# Mutations in a minibinder against a pyruvate/ketoisovalerate oxidoreductase domain

The target is a pyruvate/ketoisovalerate oxidoreductase catalytic domain-containing protein from unclassified Elusimicrobiota.

Target sequence: MSVFNIYLCGVGGQGIGLLAAALAQAAERSGLKVIACDTHGLAQRGGVVSSHIRLGDGALTPLVPEGGADLVLALERLEALRGAAQYLKAGGKVFYYDTAYQPVSVRSGKAKYPSAEEVKKAVEELGGTAAAVNAGELRDPRMQNSALLGRLAAEGAVPGLAAGALEEVLKEIAPGASLEENLAIFRAAAKP

Starting binder sequence: MSAEERIKEFFEKYAKERGLTVKQRAEKPGIFVNIFDDGEQLALVWIDGKARPHIFGFTEEESEELERLVEEYFEKNPEVKEEVKRRN

Predicted structure:
């Protein structure tokens, strides 16, 4: 098996952790070699938080090469573009959580923000495809991770995962107080 | 020097004058430039296959300034603009 490279990015850092943990654990229990690395300590002071996950026996170093990501996962629209521009491989896929409201990370509401159509076109120019994921208004924005996981499960986006692995891991790692909600969001996003 | 390399020089100069840094990938059919402030991601510039600049993450005023500079650059260097369009 060659290497399957996943780049994950978000703003503020606190939202991407469940997604990265679920993917790494699902891959490990599916028998895949996993190397995972967070870059928030190396990137910027209080800046963008990202994770690199590399799957397969050929994975020897922790960082996804630039232009080498098979999959880019983002928690909002602009981060999807930033991550894709740096990391997306031709033929790769972008999944991002999209919401009716601009995230706080957009500078003071005064910055230009891309449309979903602009994201789609830009990713197509990178040689990839982009899919927006939206689960409506969420009680806790960190539940965006569960929507993304559900969509990944529905699409079979991570090759080599055992059937149901993402849901089973989510049951184990989601916070107990929000477990039922996270599972409902996951299952709704996992529908074809 | 390729259009990609010449555009890289343009953005490096733009960024240096403002205390910013850039990282660029050139992919068919477009050109993408990430702009950073003290290591923090600030803006993304996408020059599409029709050589049109799209700028995200800057304010409207910052975007308009950079758009004008890119358009002026292409006016003064039409061979670069045409090479960008031919890559599509």

Nothing here was measured in a lab: every structure and outcome is a computed prediction.

## 1. G30Y, A43R and F56L

Binder Phe56, on strand 4, packs against target Leu81, Tyr113, Pro114 and Glu118. Gly30 and Ala43, on strands 2 and 3, only graze target Glu125 and Arg82, respectively.

The modelled interface deteriorates sharply, so the starting design remains the baseline. The binder shifts, Leu56 reaches only Leu81 and Glu118, and neither Tyr30 nor Arg43 finds a stable contact. Losing the broad aromatic ring is a plausible cause, though the three effects cannot be separated.

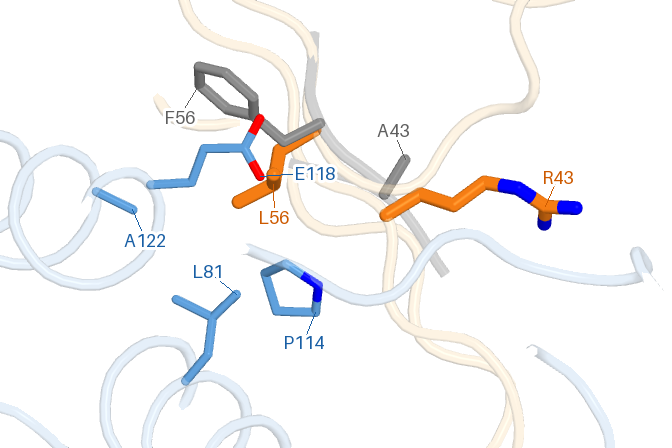
F56L and A43R near target Leu81, Pro114, Glu118 and Ala122, with the old binder overlaid on the new pose, old side chains gray, new ones orange and target residues blue. Only one of the repeated predictions is pictured each time, with dashes for its possible hydrogen bonds; the text goes by what most predictions agree on, which may be fewer bonds.

## 2. E60R

Binder Glu60, in helix 2, lightly brushes target Lys110 and Lys112.

Predicted binding is essentially unchanged, and the baseline stays. Arg60 only skims Lys110, so this position probably sits too far out for its charge to matter.

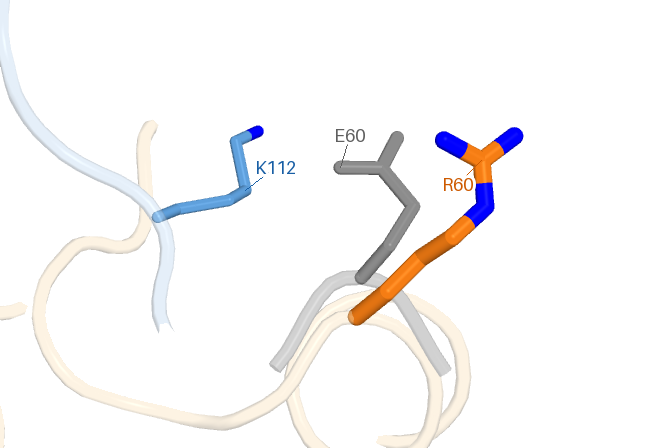
E60R beside target Lys112.

## 3. L42F, L44M and E60I

On binder strand 3, Leu42 lies against target Arg107 and hydrogen-bonds through its backbone to Arg82, while Leu44 rests on target Leu81 and Ala85. Glu60 has only its faint lysine contacts.

The variant performs about as well as the baseline in silico and is not kept. Phe42 trades its partners for target Arg45, and Met44 retains only Leu81. Ile60 packs along the target loop from Gly109 to Lys112, with a backbone hydrogen bond to Lys110. Gains and losses may cancel.

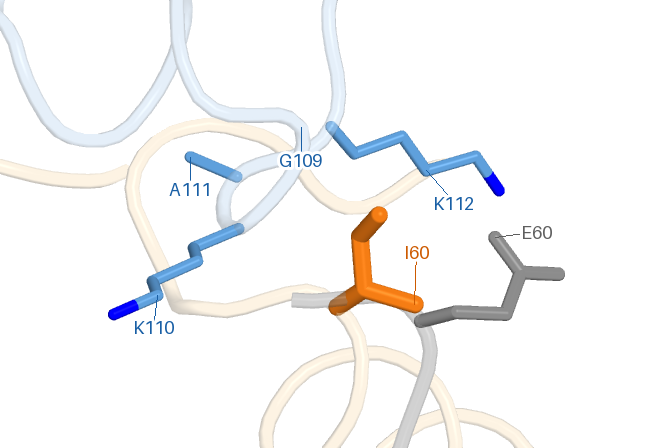
E60I with target Gly109, Lys110, Ala111 and Lys112.

## 4. Q41P

Binder Gln41, on strand 3, lies against target Val48 and Arg82.

This variant is predicted to bind more tightly and becomes the baseline. Pro41 packs on Arg82 without gaining a partner, so contacts do not explain the improvement. Proline restricts the backbone and may hold the strand in a suitable shape.

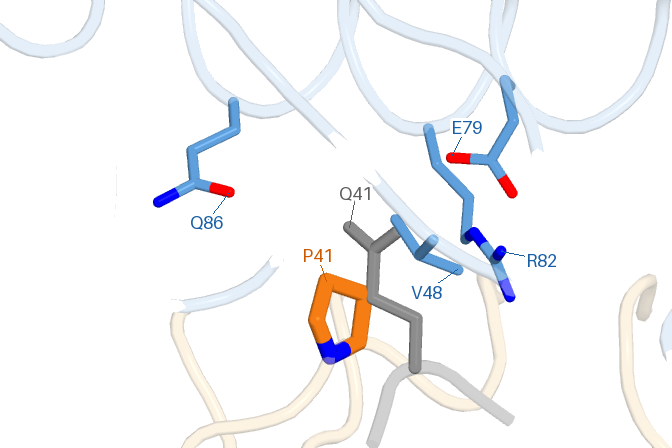
Q41P among target Val48, Glu79, Arg82 and Gln86.

## 5. W46K

Binder Trp46, on strand 3, covers Lys121, Ala122 and Glu125 on a target helix and hydrogen-bonds to Glu125.

The result is a far poorer predicted binder, and it is dropped. Lys46 hardly reaches Glu125 despite their opposite charges. The pose shifts, and binder Phe32 and Leu44 lose packing too. The large, flat indole probably seats the sheet against the helix in a way a thin, flexible lysine cannot.

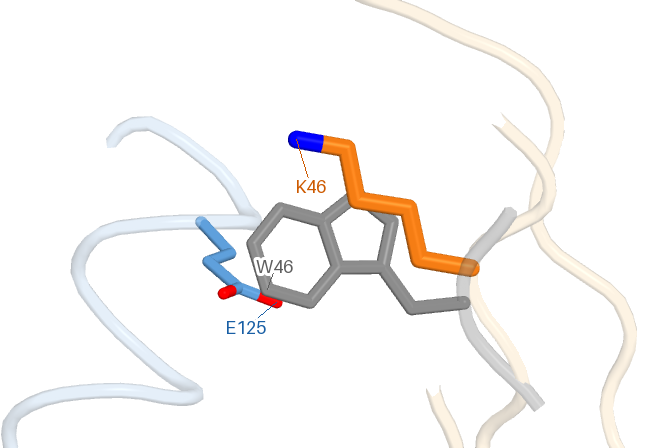
W46K near target Glu125, with the old binder overlaid on the new pose.

## 6. E62K

Binder Glu62, in helix 2, forms a salt bridge with target Arg107.

The modelled interface holds steady, and the baseline is retained. Lys62 has no lasting target contact, which suggests that the bridge contributes little, as is common for ion pairs exposed to water.

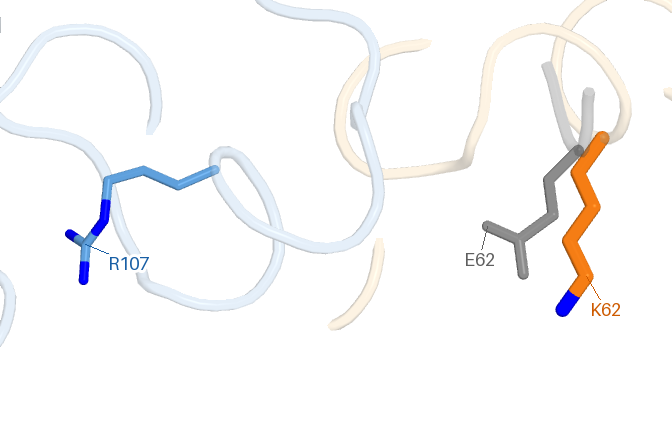
E62K and target Arg107.

## 7. L44K

In the current baseline, binder Leu44 packs against Leu81 on a target helix.

The variant underperforms severely in silico and is discarded. No reliable pose emerges, so its contacts cannot be read. A likely reason is the cost of burying a charge against a nonpolar patch, with the positive target Arg82 nearby.

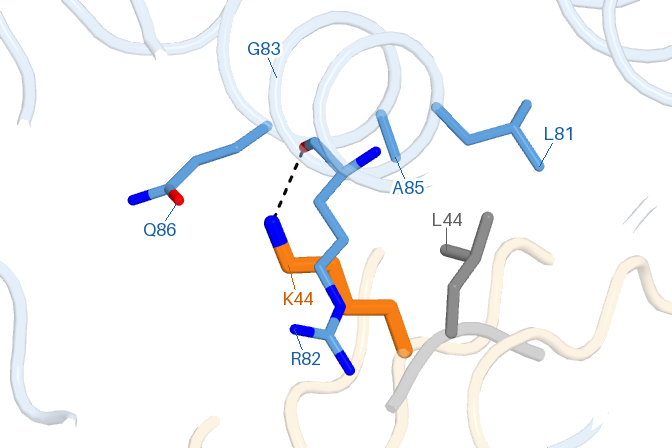
L44K with target Leu81, Arg82, Gly83, Ala85 and Gln86.

## 8. R25Q

From strand 1, binder Arg25 hydrogen-bonds to the backbone of target Ala84, Ala85 and Leu88, where a helix ends.

Predicted binding weakens, so Arg25 stays. Gln25 makes only glancing contact with target Glu66, Ala85 and Gln86. A helix's C-terminal end exposes carbonyl oxygens that suit arginine's charge and multiple hydrogen-bond donors, and the shorter, neutral glutamine seems unable to substitute.

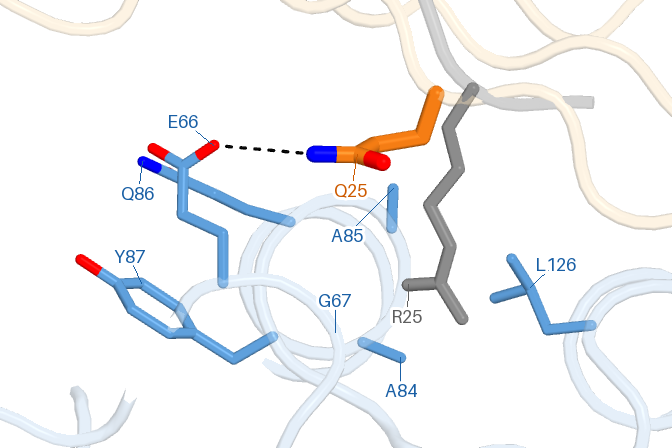
R25Q near target Glu66, Ala84, Ala85 and Gln86.

## 9. N34D

Binder Asn34, on strand 2, sits just within reach of target Arg82, Ala85 and Gln86.

The variant is neither a better nor a poorer predicted binder and is not adopted. Asp34 packs on Arg82 and forms a salt bridge with it, while binder Lys23 stops packing on target Glu66. The cost of stripping water from the carboxylate may offset the new bridge.

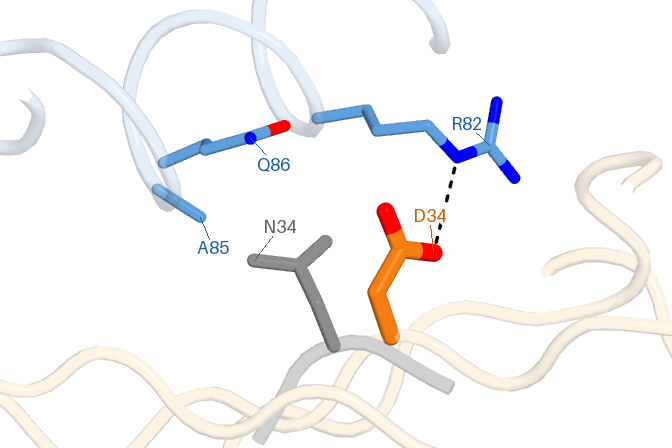
N34D facing target Arg82, Ala85 and Gln86.

## 10. E27R, K28G and W46K

Binder Glu27, on strand 1, packs on target Leu126, and Lys28 in the following loop grazes Glu125. Trp46 covers target Lys121, Ala122 and Glu125.

Binding is predicted to be much weaker, and the baseline stands. Arg27 and Gly28 make no stable contacts, and Lys46 scarcely meets Glu125. The pose shifts, with the same packing losses at binder Phe32 and Leu44 as in variant 5. W46K alone suffices for such a decline, so little can be inferred about the other two mutations.

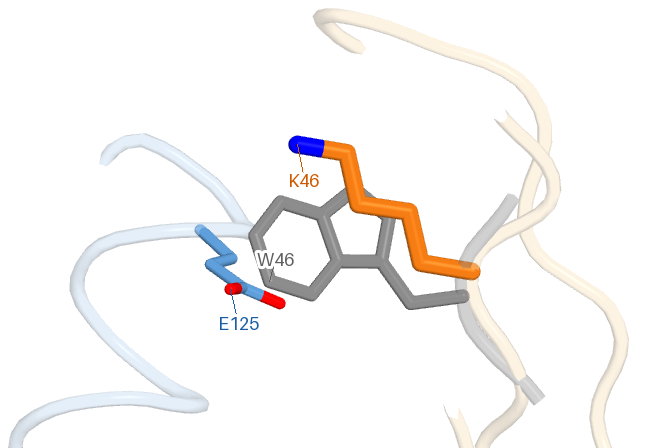
W46K and target Glu125, with the old binder overlaid on this variant's pose.

## 11. E40R

Binder Glu40, on strand 3, has no consistent contact with the target.

The outcome in silico is level with the baseline, which stays. Arg40 merely brushes target Arg45, apparently too lightly for the like charges to matter.

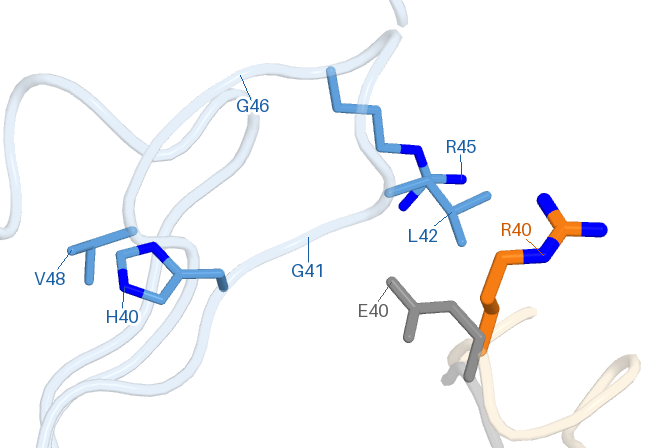
E40R near target His40, Leu42, Arg45 and Val48.

## 12. L44N

Binder Leu44, the residue resting on target Leu81, becomes a polar residue of similar size.

The modelled interface deteriorates, and leucine is kept. Asn44 still packs on Leu81, and binder Asn34 and Ile35 even gain hydrogen bonds with target Arg82. The amide probably makes a poor partner for a hydrocarbon surface. This fits the larger loss with lysine and the apparent tolerance of methionine in variant 3.

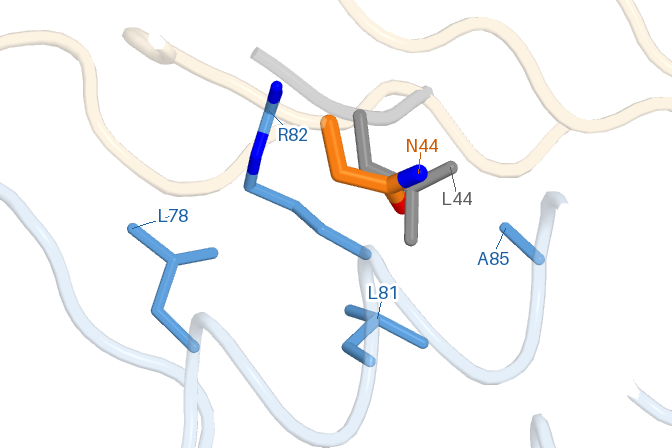
L44N among target Leu78, Leu81, Arg82 and Ala85.

## 13. G57I

Binder Gly57, in the loop after strand 4, uses its backbone to hydrogen-bond with target Arg107 and with the backbone of Lys112.

Predicted binding falls steeply, and the mutation is rejected. Ile57 packs on target Leu78, but both hydrogen bonds disappear, as does the bridge from binder Glu62 to Arg107. Since variant 6 loses that bridge harmlessly, the likelier cause is a branched side chain disrupting the close approach of the backbone.

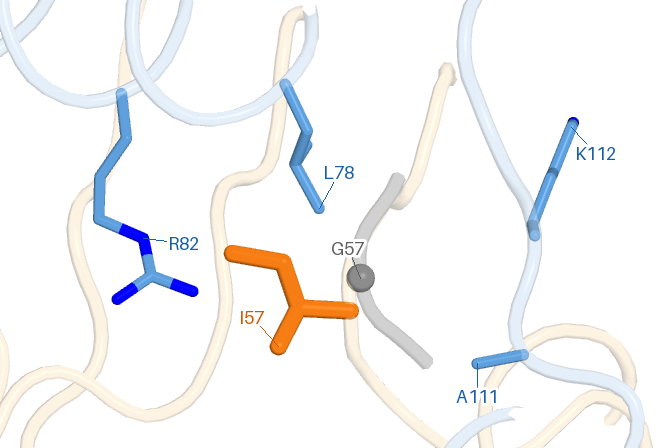
G57I with target Leu78, Arg82, Ala111 and Lys112.

## 14. D38W, L44I and F56M

Binder Asp38 lies in a loop with no regular target contact. Leu44 touches target Leu81, and Phe56 spans target Leu81, Tyr113, Pro114 and Glu118.

This combination is a much poorer predicted binder and is set aside. Trp38 finds no partner, Ile44 packs on Leu81 and Arg82, and Met56 keeps only Pro114. As in variant 1, removal of the Phe56 ring is the leading suspect, but it is not isolated here either.

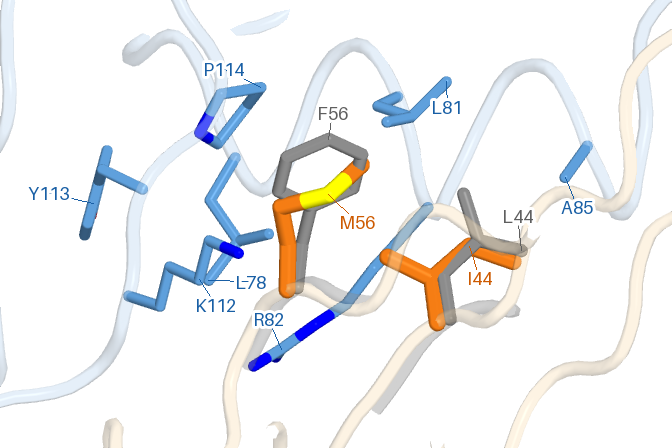
F56M and L44I near target Leu81, Arg82, Tyr113 and Pro114.

## 15. G57S

Binder Gly57, with its backbone bonds to target Arg107 and Lys112, receives a small polar side chain.

The variant underperforms in silico, less severely than G57I, and glycine stays. Ser57 preserves the Lys112 bond and adds one to target Arg82, but Arg107 loses its links to both this position and binder Glu62. The two substitutions suggest that even a small side chain disturbs this spot and a larger one does more harm.

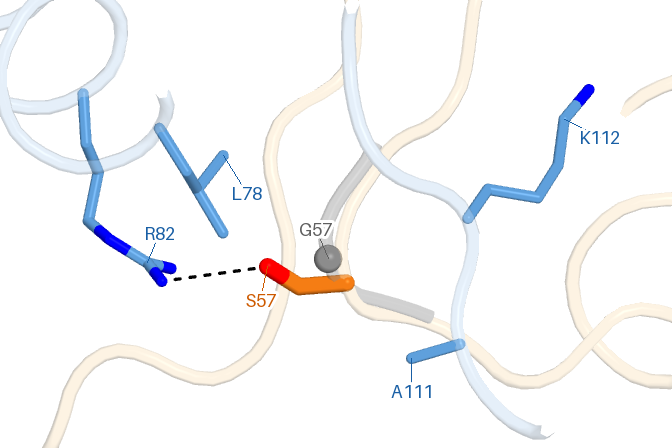
G57S with target Leu78, Arg82, Ala111 and Lys112.

## 16. L20M, F32Y and D48A

Binder Phe32, on strand 2, packs on target Ala85, Ala122 and Leu126. Binder Leu20, in a loop, has no steady partner, and Asp48 on strand 3 grazes target Glu125.

The modelled interface deteriorates greatly, leaving the baseline in place. Tyr32 retains Ala85 and Leu126 and hydrogen-bonds to Glu125 and the Ala122 backbone. Met20 skims target Arg107, Ala48 skims Glu125, and binder Glu67 loses its salt bridge with target Lys112. The added hydroxyl may fit poorly in a mostly nonpolar site, but the contacts do not clearly explain so large a loss, and any of the three mutations could contribute.

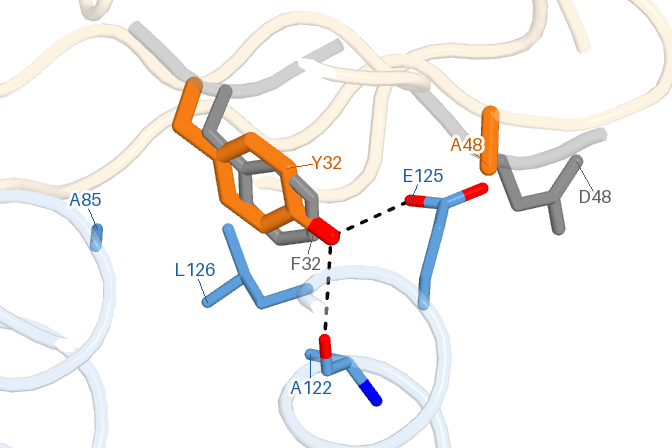
F32Y and D48A near target Ala85, Ala122, Glu125 and Leu126.

## 17. N34F

Binder Asn34, in marginal contact with target Arg82, Ala85 and Gln86, is replaced by an aromatic residue.

The variant outperforms the baseline in silico and replaces it, carrying Q41P along. Phe34 packs against all three target residues. Its ring probably fills space that asparagine leaves open, covering Ala85 and the hydrocarbon parts of the two longer side chains. Given the neutral result with aspartate, coverage seems to count for more than charge here.

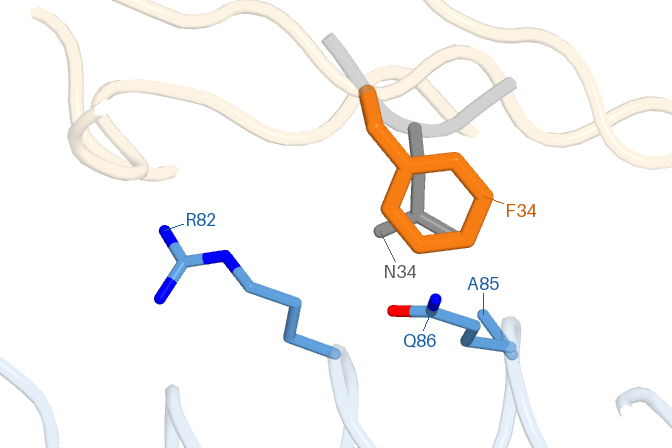
N34F against target Arg82, Ala85 and Gln86.

## 18. E27R, K28G and E60D

In this baseline, binder Glu27 and Lys28 have no stable target contacts, and Glu60 brushes target Lys110 and Lys112.

Binding is predicted to be tighter, and all three mutations are kept. Arg27 hydrogen-bonds to the backbone of target Ala84, Ala85, Gln86 and Leu88 and packs on Leu126. Binder Arg25 gives up its Ala85 bond and takes over from Lys23 in a salt bridge with target Glu66. Gly28 and Asp60 make only faint contacts.

Arg27 capping the helix end is the most visible explanation, perhaps helped by a more flexible loop at Gly28, though no variant isolates it. The same pair in variant 10 was probably masked by W46K.

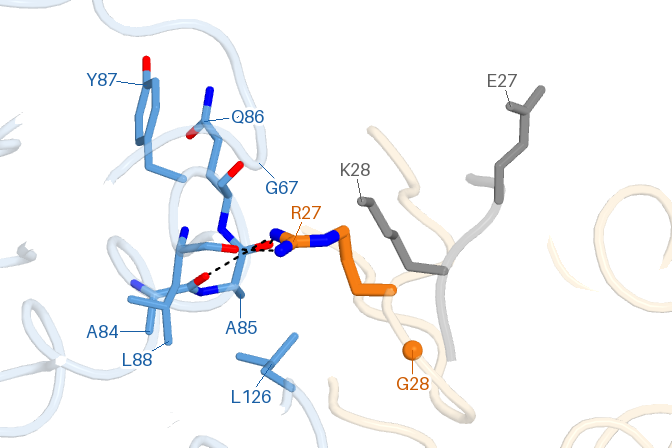
E27R and K28G near target Ala84, Ala85, Gln86, Leu88 and Leu126, with the old binder overlaid on the new pose.

## The resulting design

Variant 18 is the best overall, combining E27R, K28G, N34F, Q41P and E60D. It is a far better predicted binder than the starting design, and its interface is modelled with confidence.

Final binder sequence: MSAEERIKEFFEKYAKERGLTVKQRARGPGIFVFIFDDGEPLALVWIDGKARPHIFGFTDEESEELERLVEEYFEKNPEVKEEVKRRN

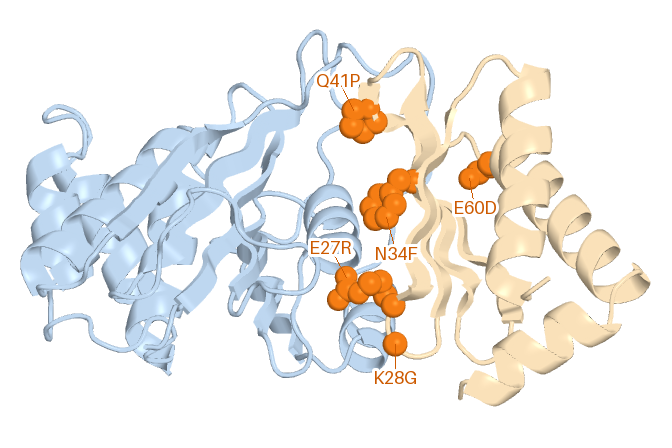
The whole final complex, with the target pale blue, the binder pale orange and side chains that differ from the start as orange spheres.

## What the predictions favor

The predictions favor a binder sheet that lays large nonpolar side chains across two target helices. Single mutations support Trp46 over target Lys121, Ala122 and Glu125, Leu44 on target Leu81, and Phe34 over target Arg82, Ala85 and Gln86. Binder Phe32 and Phe56 also look worth keeping, although they were only changed in combination.

Around that core, the models prefer an arginine reaching the backbone carbonyls of target Ala84 to Leu88, supplied first by binder position 25 and finally by 27. They also favor proline at binder position 41, against target Arg82, and glycine at 57, where the backbone pairs with target Lys112.

Charge reversals at binder positions 40, 60 and 62 make little predicted difference. The changes to avoid are a polar or charged residue at 44, lysine in place of Trp46 and a side chain at 57, even when they bring new contacts.